Interviewer: The target is a 50S ribosomal protein L7ae family protein from Mesoaciditogaceae: MEDRDASVHGRRVQRFMKEKDEKQILGMLGFAAKTGKIVLGQKALKSYITNFQSDKILIFASDRGESVDSLIKKCKSNNVPFVKLNCDKKTIGKAVGKAEVSAVGIIESTFVSGIKKIIYDDSTGGI

The starting binder is a nanobody, numbered sequentially rather than by an antibody scheme: QVQLQESGGGLVQAGGSLRLSCAASGRTFGILLMGWFRQAPGTEREFVAAIRWRSGTTYYADSVKGRFTISIDKAKNTVYLQMNSLKPEDTAVYYCAASEVLGGEDDFEYWGQGTQVTVSS

This is the structural model for those sequences.
Amino acid sequence: MEDRDASVHGRRVQRFMKEKDEKQILGMLGFAAKTGKIVLGQKALKSYITNFQSDKILIFASDRGESVDSLIKKCKSNNVPFVKLNCDKKTIGKAVGKAEVSAVGIIESTFVSGIKKIIYDDSTGGI
Amino acid sequence: QVQLQESGGGLVQAGGSLRLSCAASGRTFGILLMGWFRQAPGTEREFVAAIRWRSGTTYYADSVKGRFTISIDKAKNTVYLQMNSLKPEDTAVYYCAASEVLGGEDDFEYWGQGTQVTVSS
Repeated sequence: MEDRDASVHGRRVQRFMKEKDEKQILGMLGFAAKTGKIVLGQKALKSYITNFQSDKILIFASDRGESVDSLIKKCKSNNVPFVKLNCDKKTIGKAVGKAEVSAVGIIESTFVSGIKKIIYDDSTGGI
Repeated sequence: QVQLQESGGGLVQAGGSLRLSCAASGRTFGILLMGWFRQAPGTEREFVAAIRWRSGTTYYADSVKGRFTISIDKAKNTVYLQMNSLKPEDTAVYYCAASEVLGGEDDFEYWGQGTQVTVSS
């Protein structure tokens, strides 16, 4: 995988997640989606943040928006970990079999744990 | 709420060295990244360096690689920028920044007041 930053605009911008790691997260989302283990939609995601009893994480697209900002604030106030990918909502949508997805929660604990290792850069997650 | 306080700026001759410090206080347990940005008069703020808080993984703008080193002292909730081989082009206000989001340089939420670094020839 090329490590090129998002240079479509003719300049390099720093990303803090390697393209390889982002691709791995998208793959996990795809598997979770195929098994019905994802949460989509603003109302469902707010309930997931506050009420789901197991290990949690929210994955956000790079796109800005009031609904994304609201969910991020809710994650922070509920101590729910989250990550913002460099890819847009169309890319996340494709990974989970939808047109566009700005935010997704995961209800499979092994995928949540794997993604946490990537975002916290724990030593056991590297090759 | 996270508060950031920079220190260590000043005047230095070209070729010299300077060490910046940034102490973080408040609700710091959620921070994933700390970093440094700089802004010279009439320019946009630009990324300098960042460090992942737990692992110590570092990131540098191309213009400072090999000359600047970012590091952390977790016990003091403090991030440092060691600046060596300073050039007049490094003259800027340096800002400490922190993020609870693992994303890009546009996602830093918390900012210090800035500390001036002036490099004379």

Where do they meet?

Designer: The binder's CDR3 lies against the target's Val13 to Phe16, Phe82 and Lys84, while CDR2 reaches the target's Ile118 to Asp122. Several binder side chains surround the target's Phe16. Every structure and effect on binding here is computed, not measured.

Interviewer: True or false: Gly104Asp, in CDR3, weakens predicted binding.

Designer: False, it strengthens it, and this becomes the baseline. Glycine only grazes the target, whereas aspartate packs against its Val13 and Arg15. A negative charge plausibly suits that arginine.

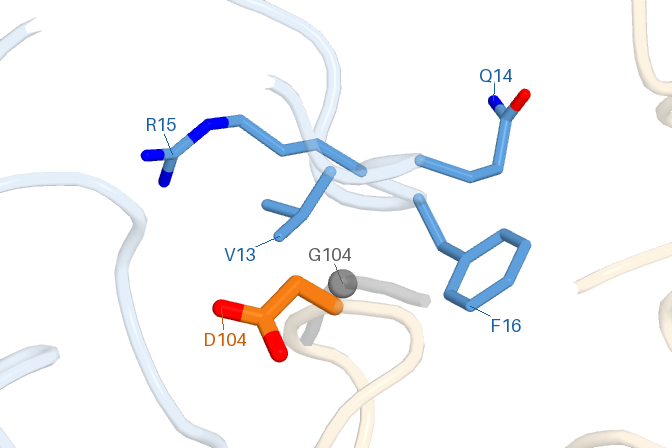
Gly104Asp beside target Val13 to Phe16, with the old side chain gray, the new one orange and target residues blue. Dashes in these pictures mark polar contacts in a single prediction; the text follows the consensus of the predictions, so the two can differ.

Interviewer: What happens to binding in the Phe29Ser + Glu100Asp + Asp104Arg variant?

Designer: It is predicted to fall, so the baseline stands. Asp100 gains contact with the target's Lys76, but Arg104 leaves the target's Arg15, perhaps through charge repulsion. The binder's Asp106 also loses its salt bridge to target Arg11.

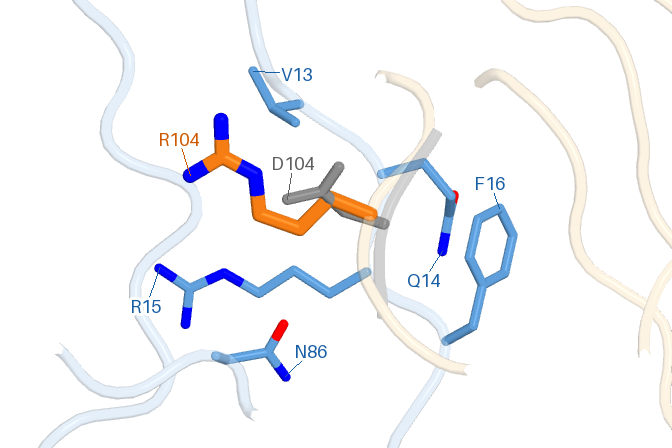
Asp104Arg with target Val13 to Phe16 and Asn86.

Interviewer: Say we put in Arg52Lys + Leu102Val + Glu105Gly. Gain, loss or no real change?

Designer: A large predicted loss, so none is kept. Lys52 preserves a hydrogen bond to the target's Phe16 backbone. However, the shorter Val102 gives up target Met17, Val83, Ile119 and Lys84, and Gly105 stops packing against target Val13 and Gln14. The thinner CDR3 contact may be responsible.

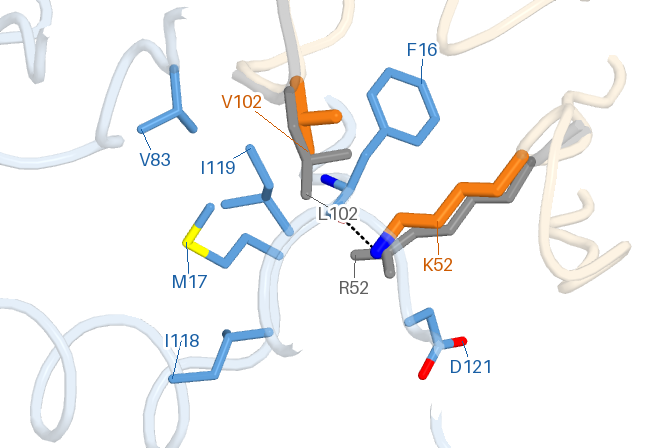
Leu102Val and Arg52Lys near target Phe16, Met17, Val83 and Ile119.

Interviewer: Is binding preserved with Gly30Ser + Ser55Gly + Val101Leu?

Designer: Preserved and improved, by prediction, making this the baseline. Leu101 extends valine's contact with target Phe82 to Val83 and Lys84. Gly55 gives up serine's hydrogen bond to target Asp121, and Ser30 has no lasting contact. The extra packing could explain the gain, but no replacement is isolated.

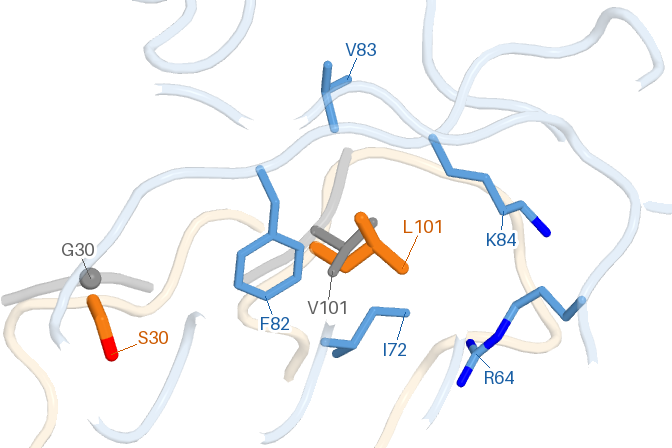
Val101Leu and Gly30Ser, with target Phe82, Val83 and Lys84.

Interviewer: True or false: Phe29Ser alone weakens predicted binding.

Designer: False; it barely shifts, and the baseline stays. Neither side chain at this CDR1 position holds on to the target, though some CDR3 contacts rearrange.

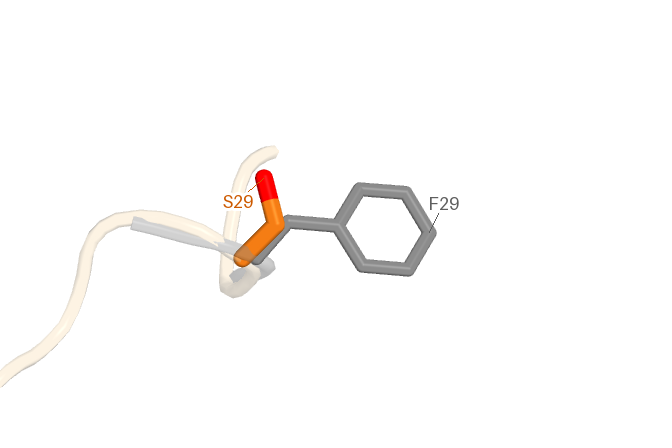
Phe29Ser, with no target residue close enough to draw.

Interviewer: What happens with Leu32Gly + Tyr59Ile + Glu109Val?

Designer: Predicted binding drops sharply, and the variant is set aside. It has no reliable placement, so I can only describe what is at stake. Leu32 packs against target Tyr120, Tyr59 against target Gln14 and Phe16, and Glu109 pairs with target Lys76.

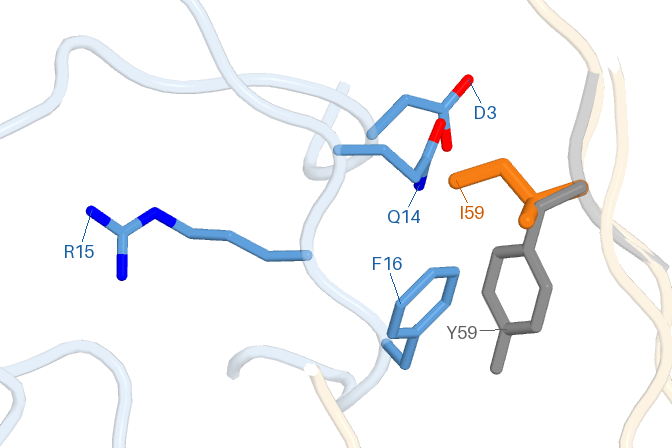
Tyr59Ile laid onto the earlier pose, near target Gln14, Arg15 and Phe16.

Interviewer: Suppose we introduce Gly56Val + Thr57Phe + Gly103Gln. Gain, loss or neither?

Designer: A heavy predicted loss, so we keep the baseline. Gln103 retains the backbone bond to target Phe16, but positions 56 and 57 lose their hydrogen bonds to target Asp121, and Phe57 rests against target Lys18. Greasy side chains probably suit that polar CDR2 contact poorly.

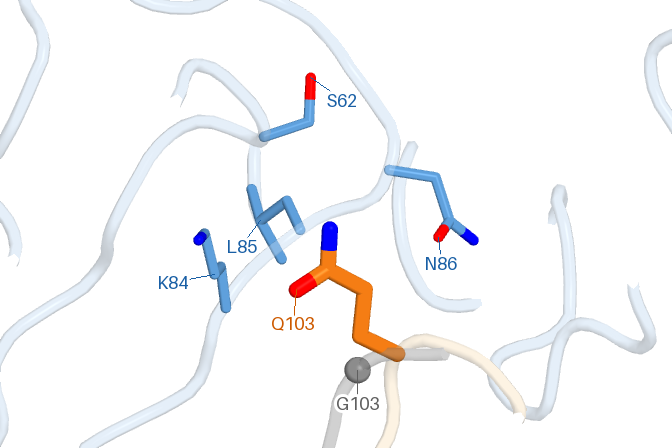
Gly103Gln with target Ser62 and Lys84 to Asn86.

Interviewer: Does binding survive Tyr59His + Leu102His + Phe108Tyr?

Designer: No, it is predicted to be greatly reduced, with no trustworthy pose, and we discard these. All three original residues touch the target's Phe16, so making its surroundings more polar may be costly.

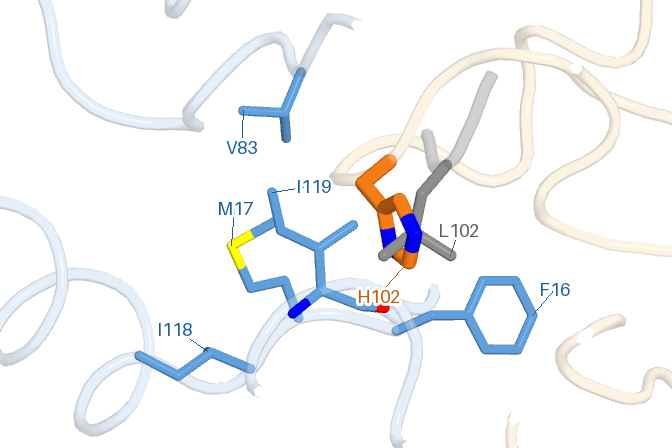
Leu102His with target Phe16, Met17, Val83, Ile118 and Ile119.

Interviewer: True or false: Gly103Arg + Asp104Gly + Asp106Pro weakens predicted binding.

Designer: True, severely, so the baseline holds. The pose is uncertain, but the variant removes acids that pair with target Lys84 and Arg11. It also adds positive charge beside a basic surface, which is probably unfavorable.

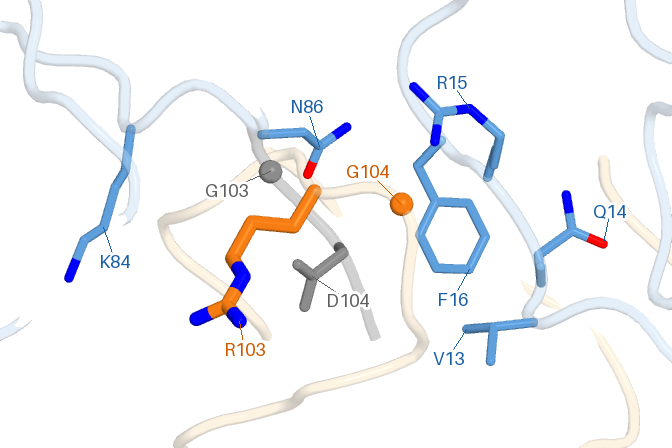
Asp104Gly and Gly103Arg near target Val13 to Phe16 and Lys84.

Interviewer: What happens in the Phe29Ser + Leu32Ile + Arg52Lys variant?

Designer: Binding is expected to rise, and this becomes the baseline. Ile32 keeps leucine's contact with target Tyr120 and adds Ile119. Lys52 retains arginine's bond to the target's Ile118 backbone but not to Ile119, while the binder's Gly55 gains a backbone bond with target Tyr120. Phe29Ser changes little alone, so the other two probably matter more.

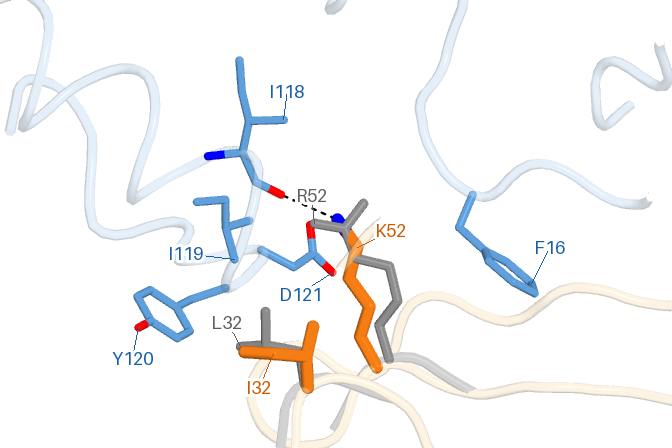
Arg52Lys and Leu32Ile with target Phe16 and Ile118 to Asp121.

Interviewer: Say we add Asp104Tyr + Asp106Asn + Phe108Tyr. Gain, loss or no real change?

Designer: A large predicted loss, and none carries forward. The pose shifts, with Tyr104 lying against target Met17, Val83 and Ile119. The replaced acids' bridges to target Lys84 and Arg11 disappear, and Tyr108 only brushes target Phe16. The new packing apparently cannot compensate.

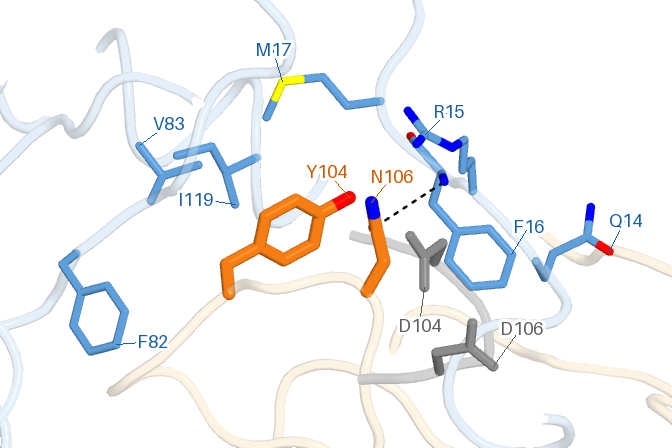
Asp104Tyr and Asp106Asn near target Phe16, Met17, Val83 and Ile119, with the old binder laid onto the new pose.

Interviewer: Is binding preserved with Tyr59Trp + Glu105Phe + Asp106Tyr?

Designer: No, the prediction is much weaker, so the baseline remains. Trp59 still packs against target Phe16 but loses the hydrogen bond to its backbone. Positions 105 and 106 both lose salt bridges to target Arg11, which uncharged rings cannot form.

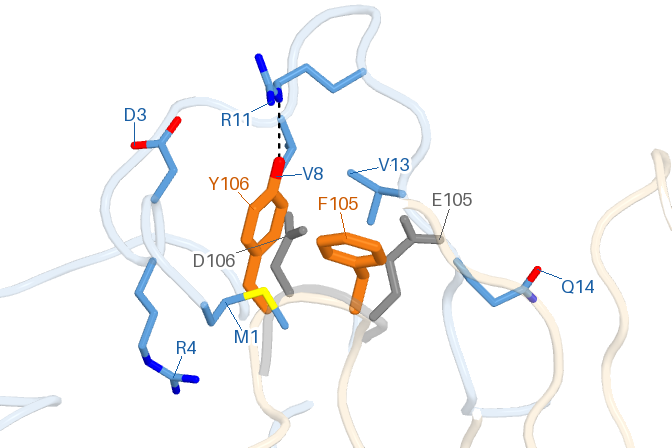
Glu105Phe and Asp106Tyr near target Arg11, Val13 and Gln14.

Interviewer: True or false: Gly55Thr weakens predicted binding.

Designer: True, by a lot, so glycine stays. Threonine touches target Asp121 and Asp122 but loses the backbone bond with Tyr120, and the binder's Lys52 lets go of target Ile118. This CDR2 turn may need glycine's flexibility.

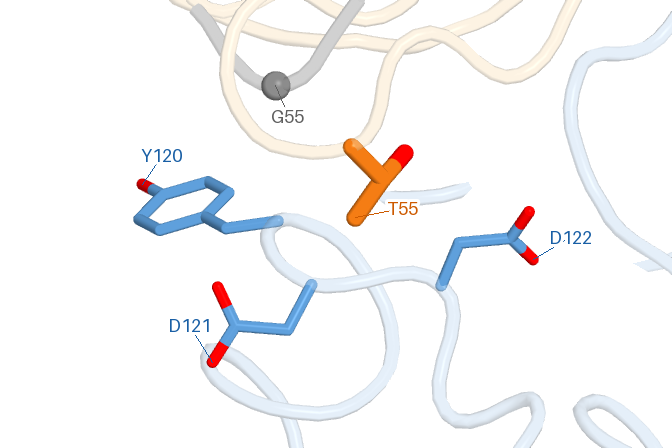
Gly55Thr with target Tyr120, Asp121 and Asp122.

Interviewer: What happens with Leu101Tyr + Asp107Asn + Phe108Asn?

Designer: Predicted binding falls steeply, leaving the baseline in place. No dependable pose emerges. Asn107 lacks the charge that pairs with target Arg64 and Lys84, Asn108 lacks the ring that meets target Phe16, and Tyr101 might crowd target Phe82.

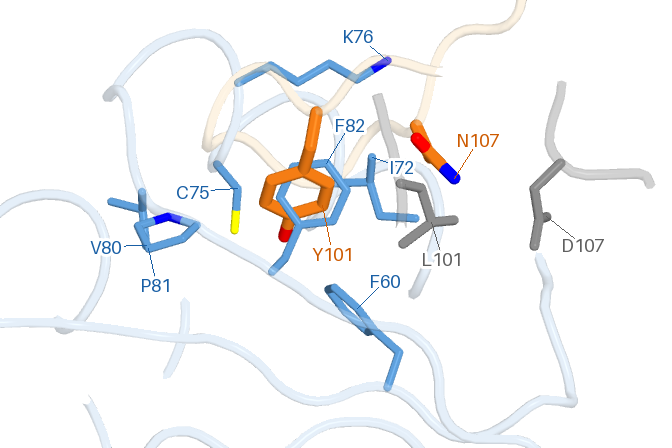
Leu101Tyr and Asp107Asn laid onto the earlier pose, near target Phe60, Lys76 and Phe82.

Interviewer: Suppose we make Ala50Thr, in CDR2. Gain, loss or neither?

Designer: A predicted loss, so alanine stays. Both residues pack against target Phe16, and the contacts offer little explanation. Threonine may be too bulky or polar beside that ring.

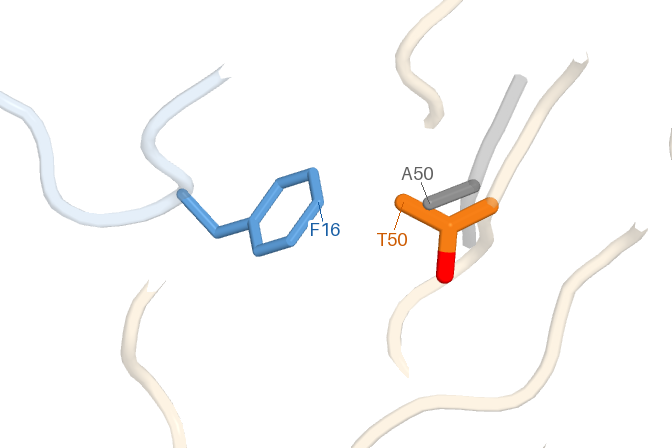
Ala50Thr with target Phe16.

Interviewer: Does binding hold up with Leu102Val + Asp104Ser + Glu109Arg?

Designer: No, it is predicted to be far weaker, and these are dropped. Val102 keeps leucine's contacts this time. Ser104 loses the bridge to target Lys84 and Arg109 the one to target Lys76, so the lost charge pairs are the likelier cause.

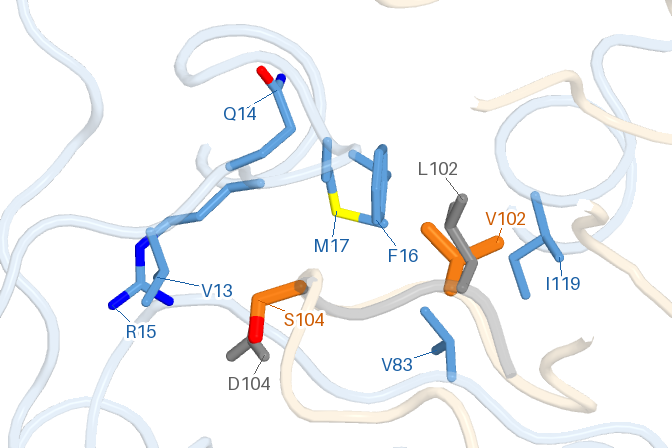
Leu102Val and Asp104Ser near target Val13 to Met17, Val83 and Ile119.

Interviewer: True or false: Gly103Phe weakens predicted binding.

Designer: True, greatly, so glycine is retained. The ring packs against target Phe82 and Val83, but the pose shifts and the backbone bond with target Phe16 disappears. There seems to be no room for it in the original arrangement.

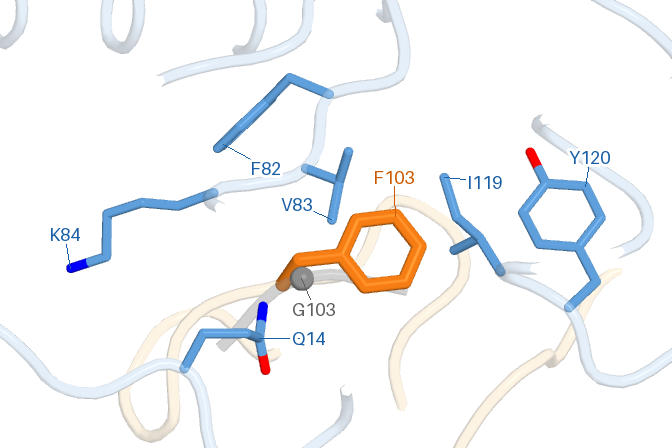
Gly103Phe near target Gln14 and Phe82 to Lys84, with the old binder laid onto the new pose.

Interviewer: Which design comes out best?

Designer: The one carrying Phe29Ser + Gly30Ser + Leu32Ile + Arg52Lys + Ser55Gly + Val101Leu + Gly104Asp, predicted to bind far better than the start: QVQLQESGGGLVQAGGSLRLSCAASGRTSSIILMGWFRQAPGTEREFVAAIKWRGGTTYYADSVKGRFTISIDKAKNTVYLQMNSLKPEDTAVYYCAASELLGDEDDFEYWGQGTQVTVSS

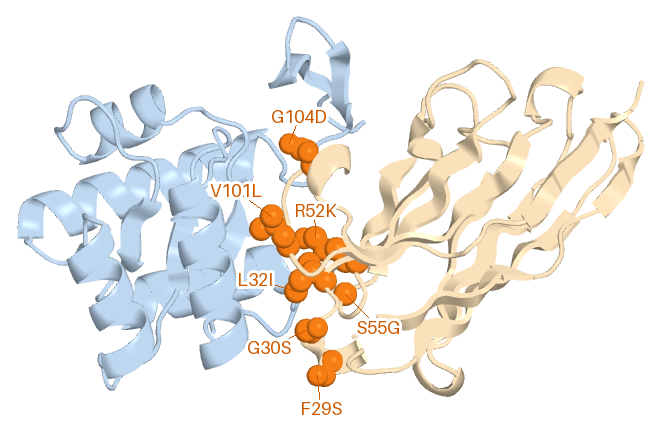
The final complex, with the target pale blue, the binder pale orange and side chains that differ from the start as orange spheres.

Interviewer: What does this target want from a binder?

Designer: The predictions favor a largely hydrophobic enclosure for its Phe16, formed by the binder's Leu33, Phe47, Ala50, Tyr59, Leu102 and Phe108. The binder's Leu101 covers target Phe82 to Lys84, and its Ile32 meets target Ile119 and Tyr120.

They also favor an acidic CDR3, with positions 100, 104 to 107 and 109 facing the target's Arg11, Arg64, Lys76 and Lys84. In CDR2, the binder's Lys52, Arg54 and Thr57 supply polar partners for target Ile118 to Asp122. Glycine suits binder positions 55 and 103, where the backbone makes the bond.

Avoid added bulk at binder positions 50, 55 and 103, where single replacements lower predicted binding. Removing CDR3 acids or making the Phe16 enclosure more polar also looks unfavorable, though that evidence comes mostly from combined replacements.